Side-chain changes in a minibinder against the KH-like domain of Der

This site asks a binder to cover aromatic rings on an exposed sheet while also accommodating the long, positively charged side chains around them. It belongs to the KH-like domain of the GTPase Der from Syntrophotalea carbinolica, and the binder was a 64-residue helical miniprotein. All structures were predicted, and effects on binding were inferred from computed assessments of their interfaces rather than measured.

Target sequence: RQVPTGVLNRVLEEAVLSHAPPMVQGKRLKFYYMTQTGVRPPSFVVFGNRATGVHFSYERYLSNKLREAFGFSGCPIRLKFKDRN

Starting binder sequence: QPSVEETKARGRALLERMSGGLSPERFQDILAAVERAIEAIYADPDDDDPDNINFEEFVSVLRQ

Predicted starting complex, target first:
């Protein structure tokens, strides 16, 4: 199932506002953009300032937010983090 | 440094080149999200080179 990109990015923004990612070595993680790259399974890439700093617990938090928002409960999803450049 | 509008124009141009098979509605949906992301990057006072964006990855779209 394909999700509109605008809706996807609003869900990302709300998820970060509800639970900000932990700082890593004194630096705030920032996420700028998110896109869907696959549907079987639903697959997403989040672009930010420090992809290697995203902890597994925060990745799980975002995955659960996506499941809640788009009805992917019980569905494996793939979530990757990349630097925007 | 390029302006926010120049950077948006770069993103749009690449999306146009990579948009084969997109409906007009889906094209605009992606474009609006990319433009909003660029605006957020430019608005960040801690970002020293806000035009440094890998648009090819941003505009990679689902073709299913």

In the starting model, binder helices 2 and 3 lay against target Y32, Y33 and F47. The acidic loop connecting these helices met target K30, R84 and N85, while binder D29 reached target P4, T5 and G6. Each trial modified the best design so far, called the parent sequence.

1. I53E, in the connecting loop, was predicted to diminish binding sharply. The isoleucine had only grazed target R84, yet the variant could not be placed reliably on the target. That marginal contact does not explain the loss, though another carboxylate may have disturbed an already acidic loop. The starting sequence was kept.

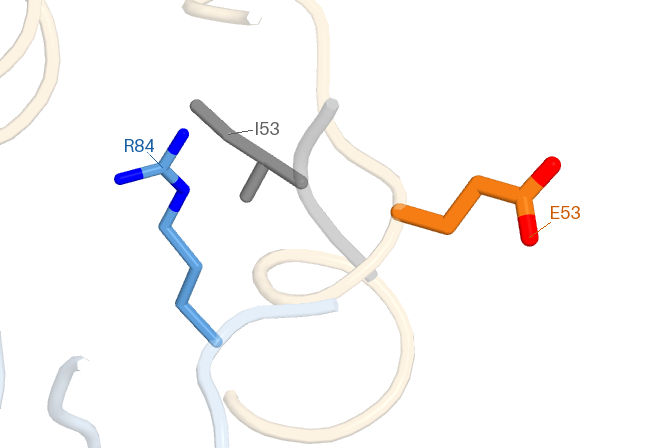
I53E near target R84, with the variant overlaid on the earlier pose; the old side chain is gray, the new one orange and the target's residues blue. Only one of the repeated predictions is pictured each time, with dashes for its possible hydrogen bonds; the discussion ignores those that don't recur across predictions.

2. With A37I in helix 2 and N52E in the loop, the design was predicted to bind worse, and both mutations were dropped. I37 reached target F47 as well as Y33, but position 52 lost its backbone hydrogen bond to target R84 and its contact with N85. The binder also shifted, taking D29 away from target P4 and T5. Neither mutation can be blamed alone.

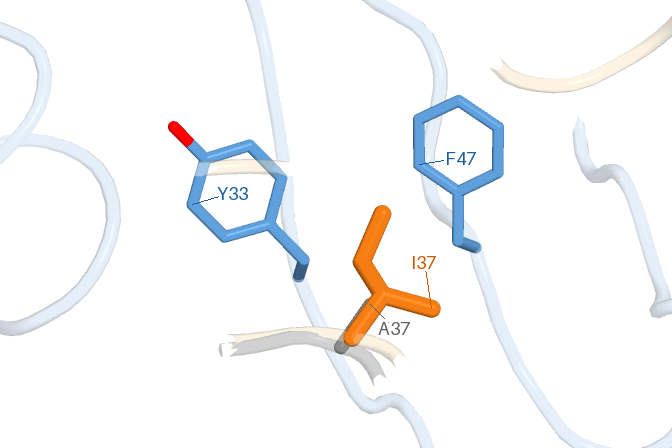
A37I beside target Y33 and F47, with the old binder overlaid on the new pose.

3. The helix 3 mutation F58V was predicted to diminish binding greatly. Phenylalanine had rested against target Y33, F47 and R84, with a backbone hydrogen bond to Y33; valine retained only F47. The binder moved and made contacts elsewhere, but these apparently could not replace a broad ring among the target's aromatics. F58 stayed.

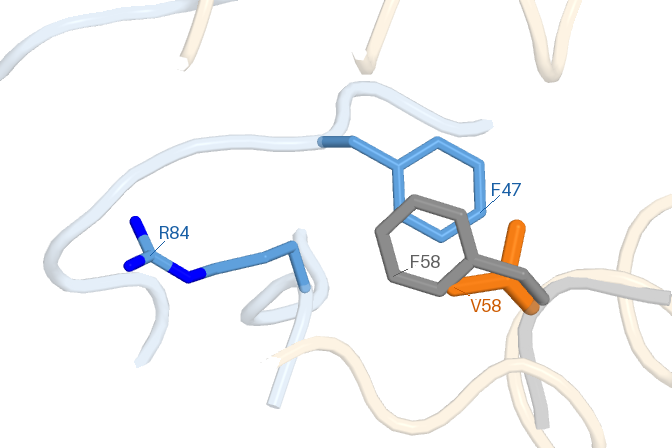
F58V with target F47 and R84, the old binder superposed on the new pose.

4. The loop variant D47W was predicted to bind far worse and was discarded. Aspartate had formed a salt bridge with target R84, and with tryptophan no dependable arrangement of the complex emerged. The mutation both removed a charge and added a large ring, and this trial alone could not separate those effects.

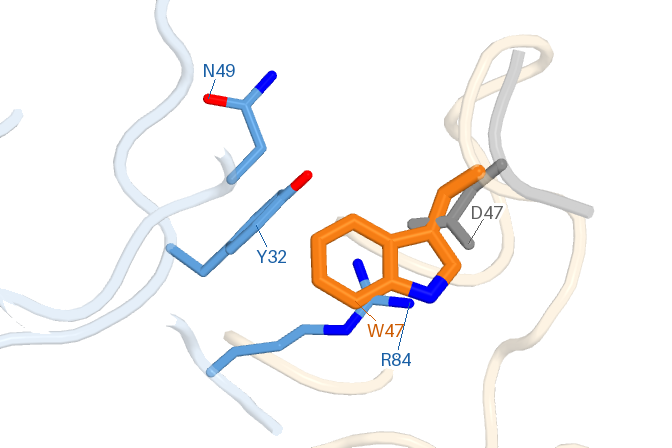
D47W near target Y32, N49 and R84, with the variant set onto the earlier pose.

5. At the same position, D47A was predicted to boost binding. Alanine gave up the salt bridge and only brushed target R84. The binder resettled, losing the D29 contacts with target P4 and T5 while bringing R36 against target Y33, and A40 and D44 against target Y32. The bridge from position 47 was thus dispensable, suggesting that tryptophan's problem had been bulk. D47A entered the parent sequence.

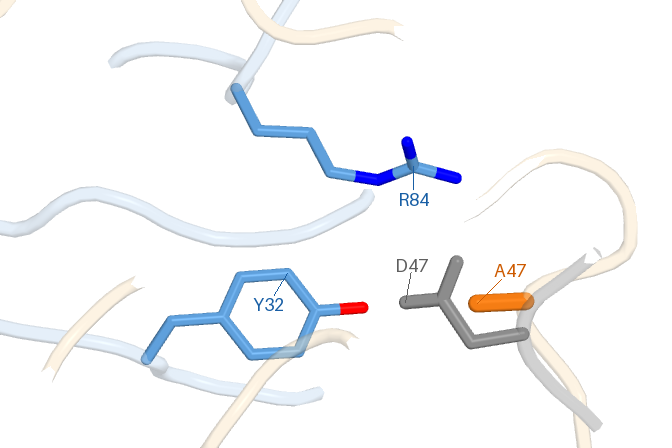
D47A with target Y32 and R84.

6. Combining A33F in helix 2 with N52S in the loop was predicted to diminish binding severely, and neither was kept. Binder A33 had lain against target Y33, and N52 had engaged target R84 and N85; the variant had no well-defined placement. A phenyl ring may have crowded the helix against the sheet, although serine could also have contributed.

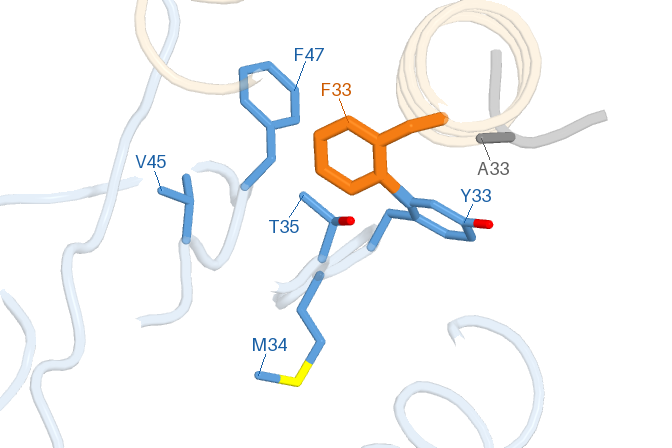
A33F among target Y33, M34, T35, V45 and F47.

7. A40F in helix 2, together with D49K in the loop, gave a design predicted to bind much worse. A40 had sat against target Y32, while D49 had made a salt bridge and a backbone hydrogen bond to target R84. The variant's position on the target was uncertain. Crowding by the ring or repulsion between lysine and arginine could each account for this, and the parent sequence stood.

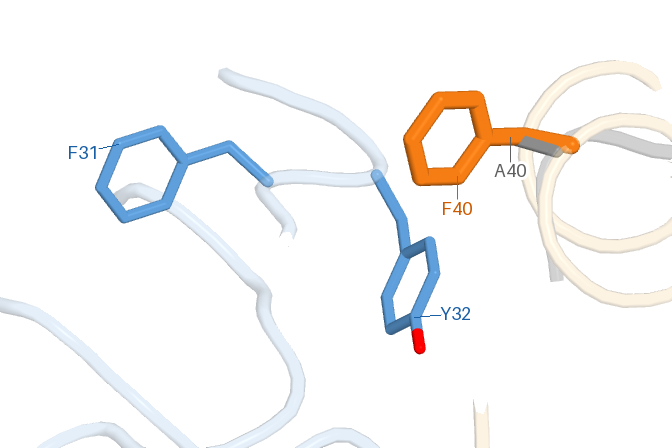
A40F beside target F31 and Y32, with the variant superposed on the earlier pose.

8. The neighboring helix 2 mutations R36W and A37L were predicted to boost binding. Tryptophan kept arginine's contact with target Y33, added target N9 and hydrogen-bonded to the backbone of target Y32. Leucine lay against target Y32, whereas alanine had touched Y33. Fuller coverage of the aromatic patch may have outweighed the loss of binder D49's salt bridge to target R84. Both were carried forward, their separate contributions unresolved.

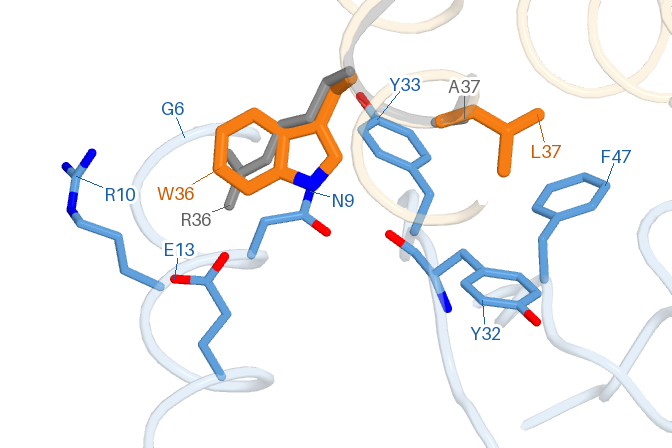
R36W and A37L with surrounding target residues, including N9, Y32, Y33 and F47.

9. A variant carrying D46E in the loop and L62P in helix 3 was predicted to bind far worse and was set aside. D46 had paired with target K30, and L62 had touched target T35; afterwards the complex could not be modelled with confidence. Proline lacks the amide hydrogen used in helical hydrogen bonds, making it a plausible cause, but the longer acid was not tested alone.

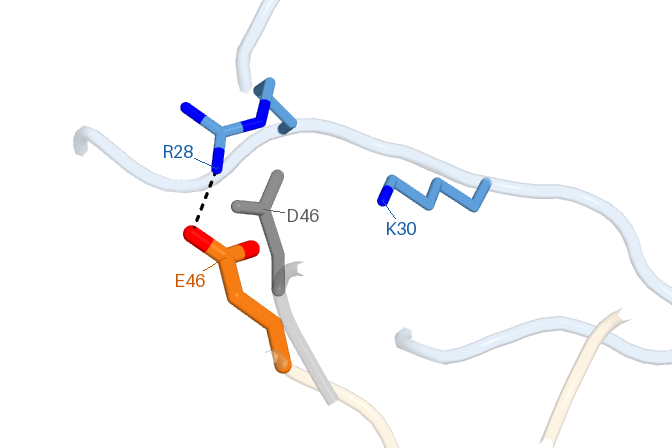
D46E near target R28 and K30.

10. Together, the loop mutations D44W and N54Y were predicted to diminish binding greatly. D44 had made a salt bridge to target K30 and a hydrogen bond to target Y32. N54 had bonded backbone to backbone with target R84 and touched N85. No reliable binding geometry remained, perhaps because the charge pair was lost or the rings distorted the loop. Neither mutation was retained.

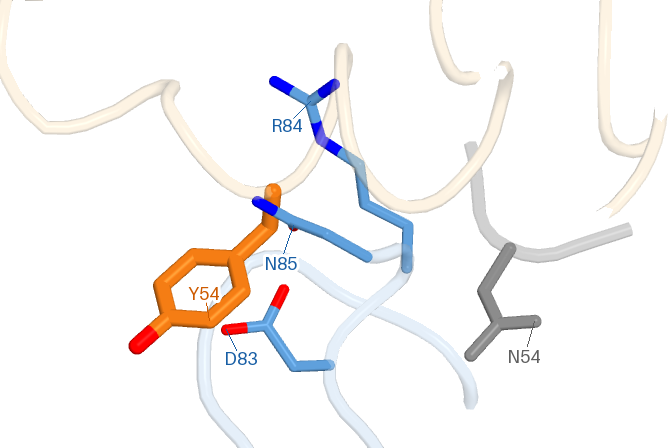
N54Y beside target D83, R84 and N85, with the variant overlaid on the earlier pose.

11. With L62Q near the end of helix 3, the binder was predicted to bind much worse. Glutamine still touched target T35 and even added a hydrogen bond to it. Elsewhere, however, binder I41 and D49 lost interactions with target R84, and D46 lost its salt bridge to target K30. Leucine, which was kept, may help seat the helix in a way that supports these distant contacts.

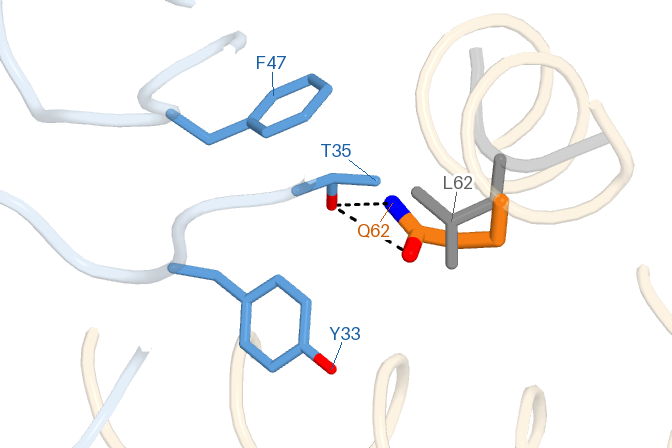
L62Q with target Y33, T35 and F47.

12. Predicted binding was essentially unchanged by the loop mutation N54D. Aspartate preserved both the main-chain hydrogen bond with target R84 and the contact with N85. It is nearly the same shape as asparagine, and its charge apparently added little to an interaction made through the backbone. The parent sequence kept N54.

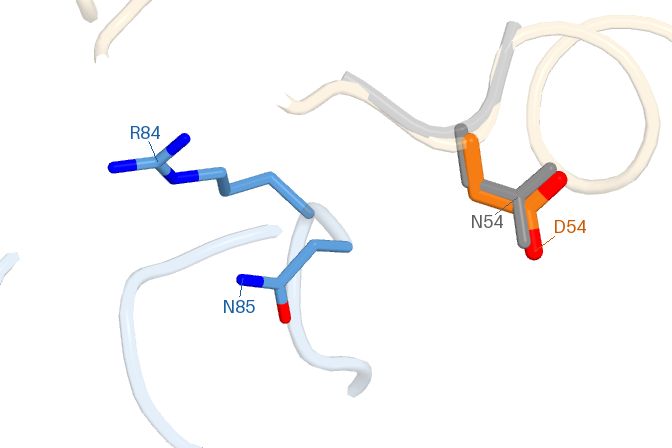
N54D alongside target R84 and N85.

13. N52V, also in the loop, was predicted to diminish binding and was not adopted. Valine contacted target Y32 and N49 instead of N85, with a backbone-to-backbone bond to target R84, and binder I53 gained contacts with target Y32, F47 and G48. Meanwhile, binder I41, D49 and N54 lost interactions with R84. The new nonpolar contacts seem not to have repaid that disruption.

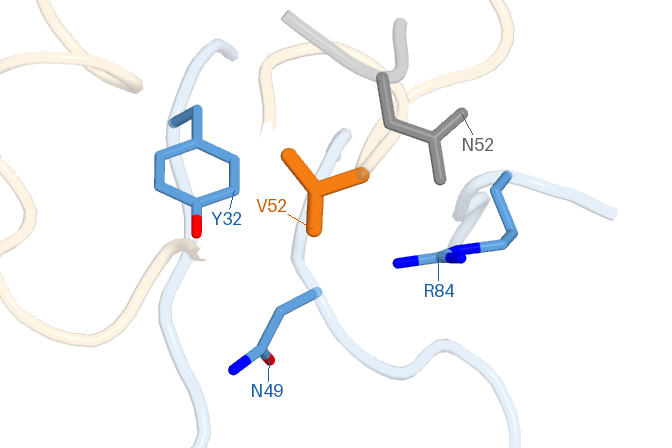
N52V with target Y32, N49 and R84, the old binder set onto the new pose.

14. Pairing L37Y in helix 2 with N52E in the loop left predicted binding about the same. Tyrosine extended beyond leucine's contact with target Y32 to reach Y33, F47 and R84. Glutamate kept the backbone hydrogen bond to target R84 but lost N85. A gain and a loss may have cancelled, or both mutations may have been neutral. Neither was carried forward.

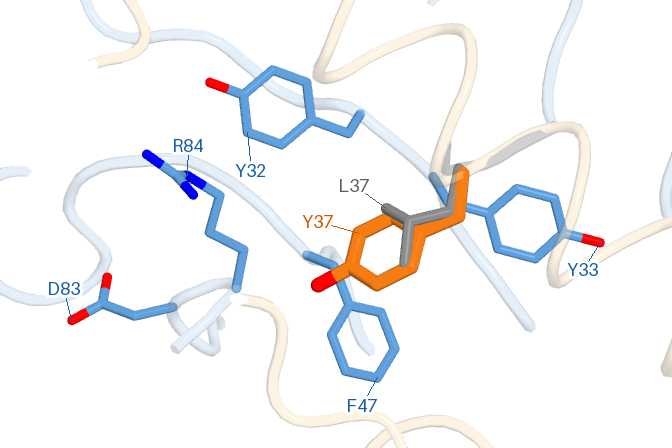
L37Y among target Y32, Y33, F47, D83 and R84.

15. The combination of Q1S at the amino terminus and W36A in helix 2 was predicted to bind better and became the parent sequence. Position 1 made no persistent target contact in either form. A36 still touched target Y33 but gave up target N9 and the hydrogen bond to Y32. These contacts do not explain the gain, although the result suggests that tryptophan was unnecessary with L37 present.

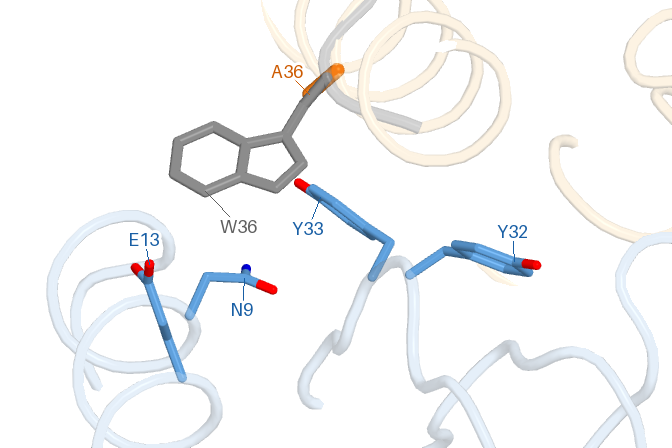
W36A with target N9, E13, Y32 and Y33.

16. Introducing A40V in helix 2 and D48Y in the loop was predicted to diminish binding sharply, so both were dropped. A40 had contacted target Y32, while D48 had formed a salt bridge with target K27 and a backbone hydrogen bond to R84. The variant found no convincing placement. As in trial 7, a larger residue at position 40 came with the loss of a loop acid, leaving the cause ambiguous.

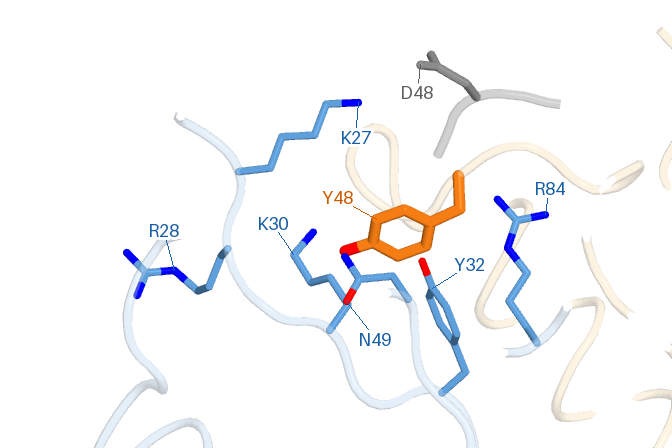
D48Y near target residues including K27, K30 and R84, with the variant overlaid on the earlier pose.

17. D48E on its own made no appreciable difference to predicted binding. Glutamate maintained the salt bridge to target K27 and the backbone hydrogen bond to target R84. A flexible lysine can presumably accommodate an acid that is longer by one methylene. D48 remained in the parent sequence.

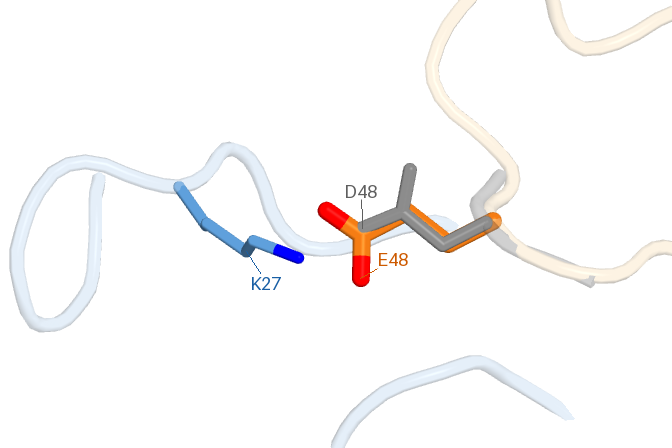
D48E beside target K27.

18. With V4A in helix 1 and N52D in the loop, the design was predicted to bind about as well as the parent sequence, which was retained. Neither residue at position 4 engaged the target consistently. D52 preserved the backbone hydrogen bond to target R84 and the contact with N85, and its added hydrogen bond to N85 brought no evident benefit.

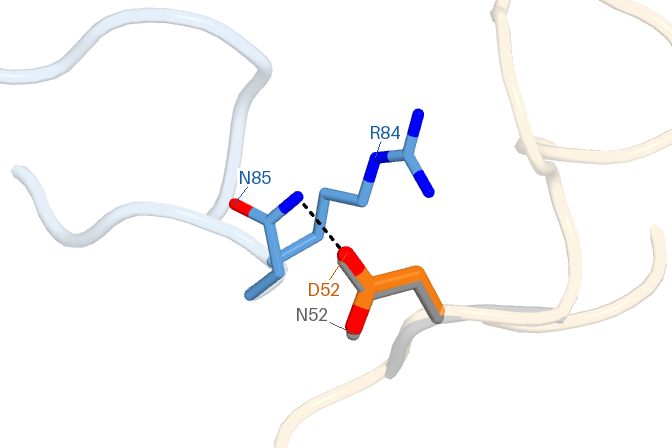
N52D with target R84 and N85.

The best design came from trial 15 and differed from the start by Q1S, R36A, A37L and D47A. It was predicted to bind far better than the starting sequence, with a confidently modelled interface.

Final binder sequence: SPSVEETKARGRALLERMSGGLSPERFQDILAAVEALIEAIYADPDADDPDNINFEEFVSVLRQ

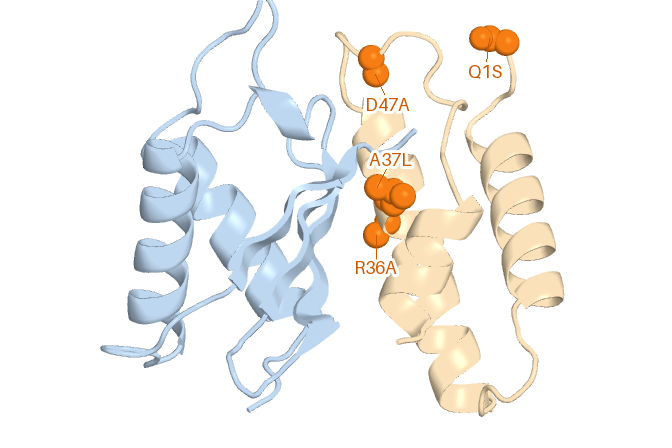
The whole final complex, with the target pale blue, the binder pale orange and side chains that differ from the start as orange spheres.

For this target, the predictions favor a nonpolar helical face over the sheet. On helix 2, binder A33, A36 and L37 covered target Y33, while A40 and I41 covered target Y32. Alanine is the best-supported choice at 33 and 40, although larger residues were tried there only alongside other mutations. It also sufficed at 36, and position 37 had room for leucine or tyrosine. On helix 3, the models favor an aromatic F58 against target Y33 and F47, and leucine at 62 against target T35. Binder V61 and E57, the latter paired with target K82, also lay in the interface but were never varied.

Around that face, the predictions favor an acidic loop, with binder D44 and D46 meeting target K30 and either acid at 48 meeting target K27. The binder backbone at 48, 49, 52 and 54 held target R84, with asparagine or aspartate suiting 52 and 54. Position 47 fared best as alanine and 53 as isoleucine. The models argue against bulky aromatics in this loop, a smaller side chain at 58, and new local contacts that come at the expense of the network around target R84.